# Reviewing a minibinder against a Burkholderia Fis family regulator

The target is a Fis family transcriptional regulator from Burkholderia sp. 8Y, possibly a single domain of it, and the binder is a helical design of 94 residues.

Target sequence: MLLPLPIETASKMSLAIHIALAACRREGSGTAYQFNELLRVLYMTLFLQENGFGALPLELYARAEKNLNGCLSRGKQGDHWFIDAETAAVLEQVLRLHDEQLRRITNRDLTAARERLEGFIKSARVSPLPDEVRLAVLEVQANSRPS

Starting design: DPDRAAEARRELEALFRALMRRLDEDSAGESEEEAAENQFLLRRLFRKLQSRVERGRMTPDEAVAILSAILRASERGWDLREMVELALDIADSD

Predicted complex (target, then binder):
């Protein structure tokens, strides 16, 4: 419990998520499953950060979430499960931290974050992020894009 | 789309060459036998992906995604040999 994850376990988790991002960056290749895996990793990275592993701004997580939800909406409407370049750039920052987390955390850390994720998924909440951060990201994007 | 498929096949070959170069760069401290084994595994993975694409079991874009992910994970400090072995397991099970 106090030792880092076995290297094989951590590397499998990393490869799976990098495959998911790479697949969703190519039109016609991504799937709903891979997209949901990226959302899960976004929230796992946040929860692990809140337990002491990393220091990315909450606004970055909120931008990633908003952009991924936009891509999700297009996929649900029958478009491709595709992640645009802007969203991918934000996700790469998150995945860089996630890879660092996987090399540092214990099974106890991973389990605690997974339990938080399961609790969130079963809840009626739309996001684990504070509403004020989410609203600030929406305001910035509205002001930055004409129309 | 034949043009997209052809482009993706060229991209697959370019990724293979990039991974081979990275294997050479990471070979410091490895025996000649270990280095040869790693190159053999990567060639095996590349041949497996090409075969699956040719047989219609995998799109060129899917094969590119696998090699791209290995390269990205390697850049994040994961062991390249381990990544290739994991990808071979994925390719063999599908």
């Amino acid at each position: 419990m106090l030792l880092p994850l076995p290297i094989e376990t951590a590397s499998k988790m990393s490869l799976a998520i990098h495959i998911a991002l790479a697949a969703c960056r190519r039109e016609g290749s991504g799937t709903a499953y891979q997209f949901n895996e990226l959302l899960r990793v976004l929230y796992m990275t946040l929860f692990l950060q809140e337990n002491g592993f990393g220091a990315l701004p909450l606004e970055l997580y909120a931008r990633a979430e908003k952009n991924l939800n936009g891509c999700l909406s297009r996929g649900k409407q029958g478009d491709h499960w595709f992640i645009d370049a802007e969203t991918a750039a934000v996700l790469e920052q998150v995945l860089r931290l996630h890879d660092e987390q996987l090399r540092r955390i214990t099974n106890r850390d991973l389990t605690a974050a997974r339990e938080r994720l399961e609790g969130f998924i079963k809840s009626a909440r739309v996001s684990p992020l504070p509403d004020e951060v989410r609203l600030a990201v929406l305001e910035v994007q509205a002001n930055s894009r004409p129309s | 789309d034949p043009d997209r498929a052809a482009e993706a096949r060229r991209e697959l070959e370019a990724l293979f060459r990039a991974l081979m170069r990275r294997l050479d760069e990471d070979s410091a401290g490895e025996s000649e036998e270990e280095a040869a084994e790693n190159q053999f595994l990567l060639r095996r993975l590349f041949r497996k992906l090409q075969s699956r694409v040719e047989r219609g079991r995998m799109t060129p874009d899917e094969a590119v995604a696998i090699l791209s992910a290995i390269l990205r994970a390697s850049e994040r400090g994961w062991d390249l040999r381990e990544m290739v072995e994991l990808a071979l397991d994925i390719a063999d099970s599908d």

The binder sits against the target mainly through its third and fourth helices and the loop between them. On helix 3, A65 and A69 face a helical stretch of the target bearing H18, I19, A22 and A23, while R72 and R76 form salt bridges with target E92. The binder's loop residue W78 lies among target I7, A10, S11, L102 and R103 and hydrogen bonds to S14 and D99. On helix 4, M83 and L86 cover target S11 and L15. At the other end of the site, binder E11 and D61 pair with R26 in a target loop.

All structures here are computed, and each outcome is an assessment of the modelled interface rather than a measurement.

## Round 1: S68T and D89E

With S68T and D89E together, the design is a better predicted binder than the start. On helix 3, S68 only grazes target A22, whereas threonine rests against it, plausibly through its added methyl group. Position 89, on helix 4, has no consistent target contact as either aspartate or glutamate. The visible change is at 68, but the round cannot separate the two substitutions. Both enter the running best.

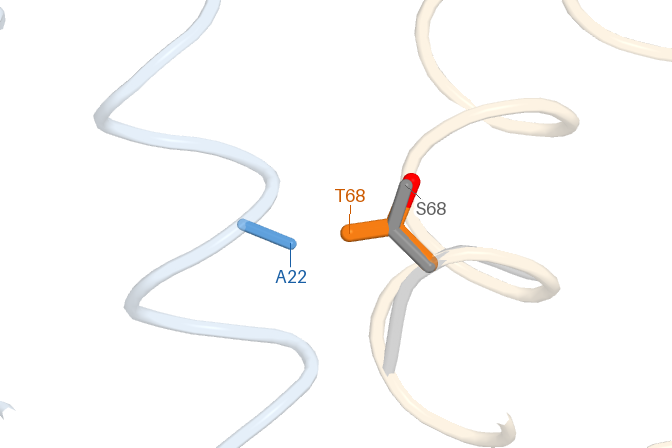
Binder substitution S68T beside target A22, with the old side chain in gray, the new one in orange and the target in blue. Only one of the repeated predictions is pictured each time, with dashes for its possible hydrogen bonds; some don't hold up in repeat predictions, and the text doesn't count them.

## Round 2: M83S and I90W

Combining M83S and I90W on helix 4 sharply reduces predicted binding, and neither is kept. M83 had been lying against target S11 and L15, with I90 just reaching L15 and I19. The variant cannot be placed reliably, so its contacts are unknown. Serine may strip away useful nonpolar cover, tryptophan may crowd the interface, or both.

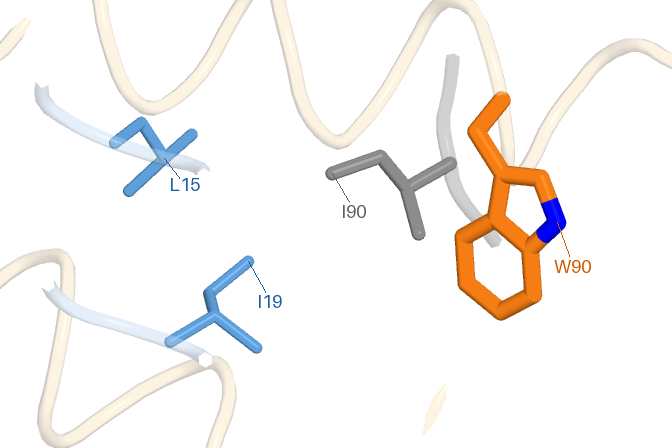
I90W near target L15 and I19, with the variant laid onto the earlier design's pose.

## Round 3: A73Y

A73Y makes a much poorer predicted binder and is dropped. The alanine, on helix 3, lightly touches target S14 and H18, and the tyrosine variant has no dependable binding geometry. A likely reading is that the gap here accommodates a methyl group but not an aromatic ring.

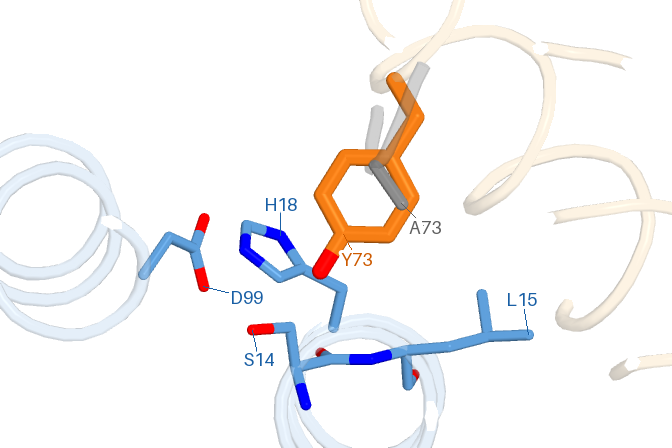
A73Y with target S14, L15, H18 and D99.

## Round 4: I70Q

The modelled interface deteriorates severely with I70Q, so the running best stands. I70, on helix 3, has only marginal contact with target L15, yet the glutamine variant finds no convincing placement. So little contact hardly explains the loss. The isoleucine may instead support the binder's own hydrophobic core, a role poorly suited to a polar amide.

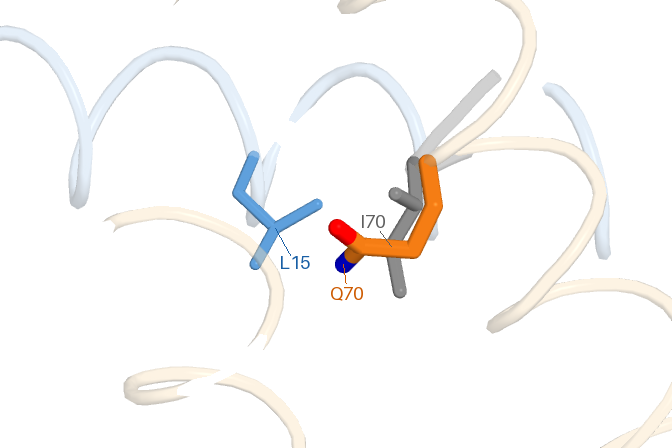
I70Q next to target L15.

## Round 5: R72A and L86A

Predicted affinity is higher with R72A and L86A, and both are carried forward. On helix 3, A72 keeps the arginine's contact with target H18 but gives up its salt bridge to E92. On helix 4, L86 had covered target S11, K12 and L15, while alanine only skims the last two.

New contacts appear elsewhere: binder A73 settles against H18, and E89, introduced in round 1, now forms a salt bridge with target K12. Trimming the long side chains may let the helices seat more closely, though neither substitution can be credited alone.

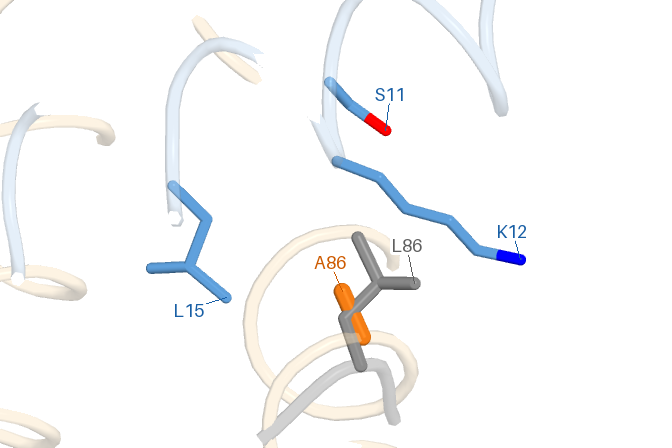
L86A facing target S11, K12 and L15.

## Round 6: A86M

A86M is predicted to destabilize the complex, and alanine stays. Methionine touches more of the target, reaching E8, S11 and K12, but the design loses both the A73 contact with target H18 and the E89 salt bridge to target K12. Those interactions were also missing with leucine here, which suggests that a long side chain at 86 props the surfaces apart.

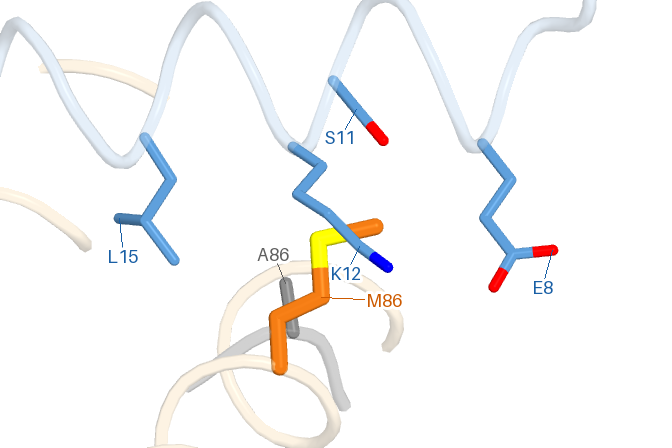
A86M with target E8, S11, K12 and L15.

## Round 7: I70P

With I70P, predicted binding is greatly reduced, and the substitution is discarded. In place of isoleucine's faint contact with target L15, there is no trustworthy complex to inspect. Proline lacks the backbone NH that a helix needs and may distort helix 3. Like glutamine, it also removes a sizeable hydrophobic side chain that may hold the binder in shape.

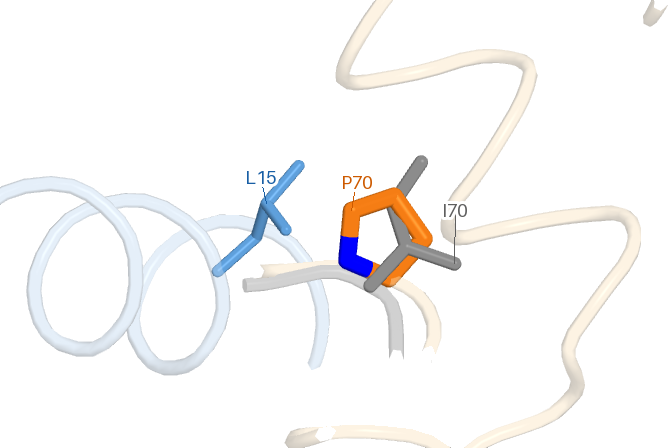
I70P next to target L15.

## Round 8: A69S

Predicted affinity is far lower with A69S, which is not retained. A69, on helix 3, nestles against target H18 and I19. Serine keeps those contacts and adds hydrogen bonds to the backbone of both residues, while binder R76 loses its contact with target D99. The contacts alone do not account for so large a drop. Perhaps burying a hydroxyl in this tight spot costs more than it gains, since a helical backbone generally has hydrogen bond partners already.

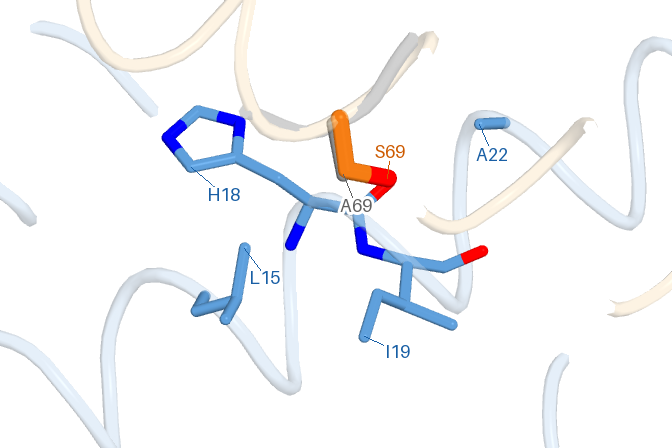
A69S among target L15, H18, I19 and A22.

## Round 9: D61E and I90F

D61E with I90F gives a poorer predicted binder, and the running best is unchanged. D61, on helix 3, forms a salt bridge with target R26. Glutamate has the same charge but loses that pairing, only brushing R26 and S29. On helix 4, phenylalanine shifts the contact at 90 from target L15 to I19. The broken salt bridge is a plausible cause, but either substitution could contribute.

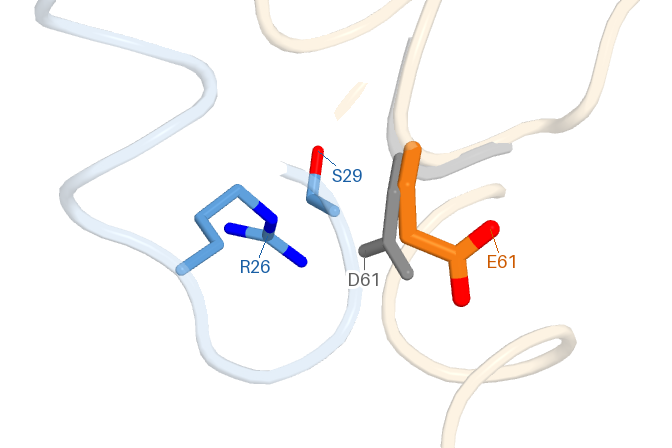
D61E near target R26 and S29.

## Round 10: A69R

A69R is predicted to destabilize the complex severely and is set aside. Alanine fits closely against target H18 and I19, whereas the arginine variant has no credible docked arrangement. Together with the serine result, this suggests a snug site that tolerates neither added polarity nor a long, charged side chain.

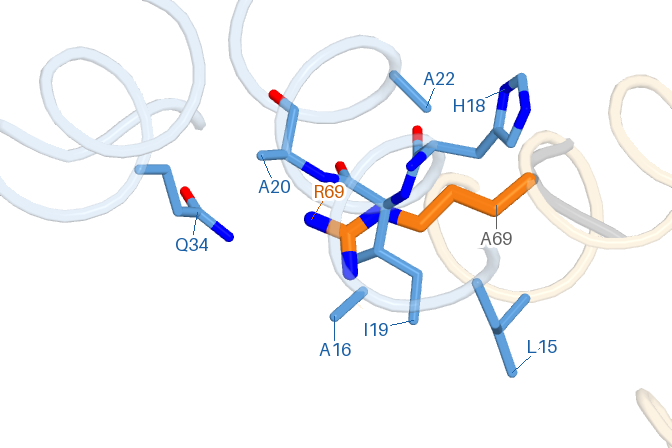
A69R with target L15, A16, H18, I19, A20, A22 and Q34, the variant laid onto the earlier design's pose.

## Round 11: D61N

The modelled interface deteriorates with D61N, so aspartate remains. Asparagine is nearly the same size and hydrogen bonds to target R26 and the backbone of E27, but being neutral it cannot form the salt bridge. The new bonds apparently do not make up for the lost charge pairing.

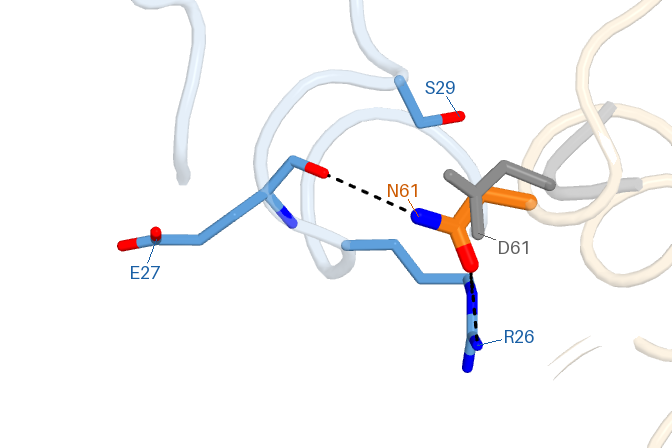
D61N beside target R26, E27 and S29.

## Round 12: E82Y

Predicted binding is improved by E82Y, which joins the running best. On helix 4, glutamate makes only glancing contact with target I7, E8 and S11, while tyrosine lies against I7 and E8. The ring probably offers a better partner for the nonpolar I7, and removing a negative charge near E8 may also help.

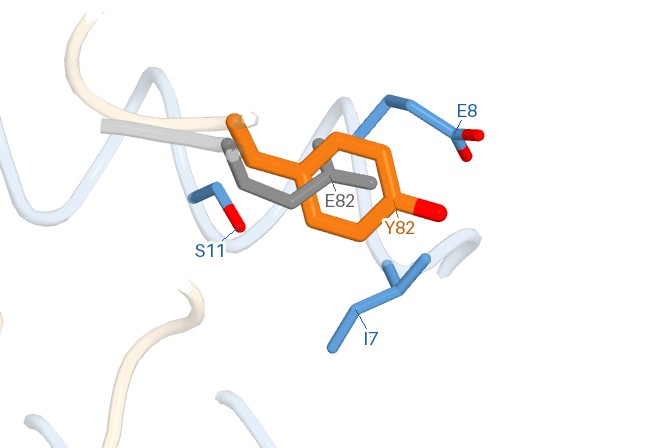
E82Y with target I7, E8 and S11.

## Round 13: D61Q

Predicted affinity is lower with D61Q, and it is not carried forward. Aspartate both rests against target R26 and forms a salt bridge with it, whereas glutamine merely grazes R26 and S29. Glutamate, asparagine and glutamine all lose the bridge, suggesting that it depends on both a negative charge and a short reach.

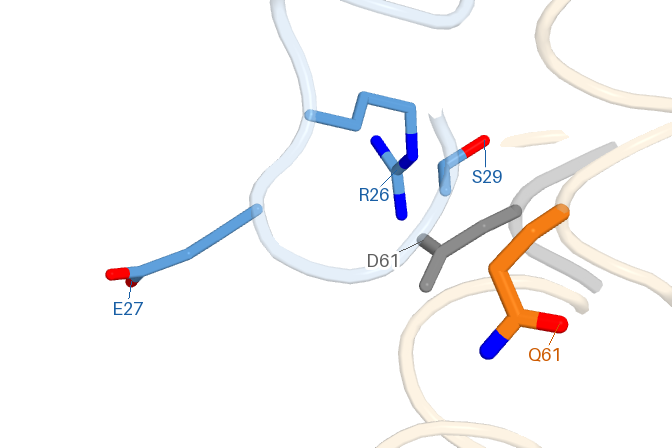
D61Q beside target R26, E27 and S29.

## Round 14: A65V

The modelled interface improves with A65V, and valine is adopted. This helix 3 position keeps its contacts with target A22 and A23 and now reaches I19 as well. The two extra methyl groups seem to fill available space over a nonpolar patch.

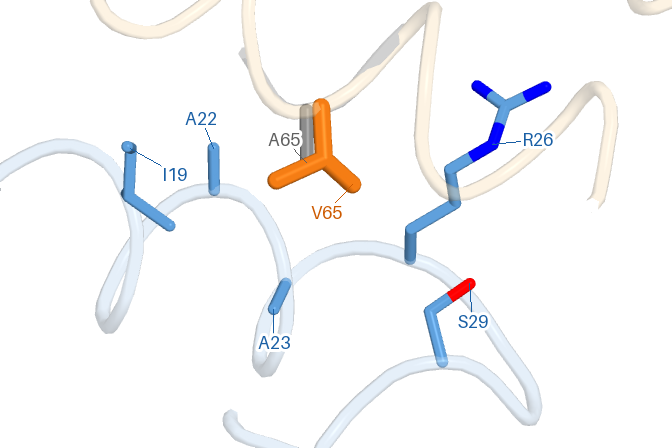
A65V with target I19, A22, A23, R26 and S29.

## Round 15: A73N

A73N yields a poorer predicted binder, so alanine is kept. Asparagine preserves the contact with target H18 and adds a hydrogen bond to S14, but binder A72 loses contact with H18, and W78 with target L102. As with tyrosine, the likely difficulty is size, with even this modest enlargement disturbing the fit nearby.

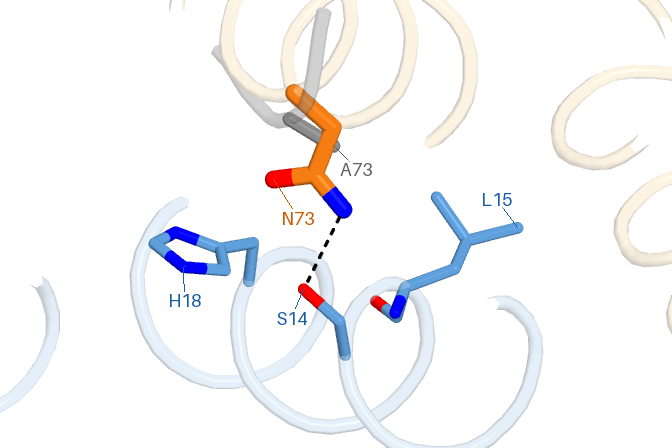
A73N with target S14, L15 and H18.

## The resulting design

The best design overall comes from round 14 and carries A65V, S68T, R72A, E82Y, L86A and D89E. It is a far better predicted binder than the start, and its interface is modelled with confidence.

Final design: DPDRAAEARRELEALFRALMRRLDEDSAGESEEEAAENQFLLRRLFRKLQSRVERGRMTPDEAVVILTAILAASERGWDLRYMVEAALEIADSD

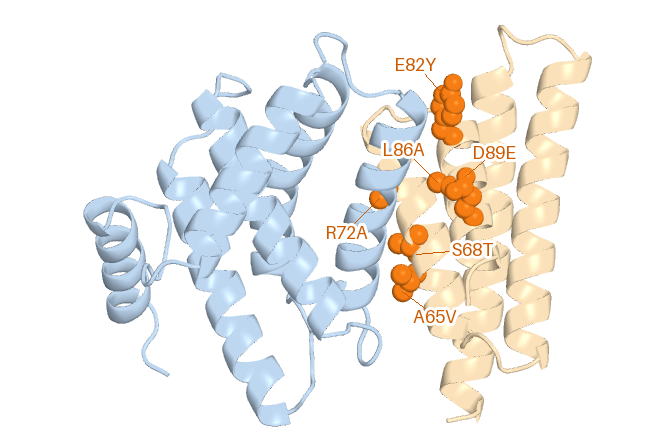
The whole final complex, with the target in pale blue, the binder in pale orange and the side chains that differ from the start as orange spheres.

## What this target wants from a binder

The predictions favor compact side chains where helix 3 meets target H18, I19, A22 and A23: alanine at binder 69 and 73, and valine at 65. T68 and A72 fit this pattern, though each arrived with another substitution. On helix 4, they favor tyrosine at 82 against target I7 and E8, and a small residue at 86, which appears to let E89 reach target K12. Target R26 is best served by aspartate at binder 61.

Binder W78, R76 and E11 hold their places at the interface but were never varied, so their importance is inferred from contacts alone. Hydrophobic I70 is worth preserving despite its minimal target contact, as are M83 and I90, although those two were only changed in combinations.

The models discourage larger or more polar residues at 69 and 73, glutamine or proline at 70, methionine at 86, and a longer or neutral side chain at 61. Added hydrogen bonds at 61, 69 and 73 all accompany weaker predicted binding, so a new contact should be weighed against whatever it displaces.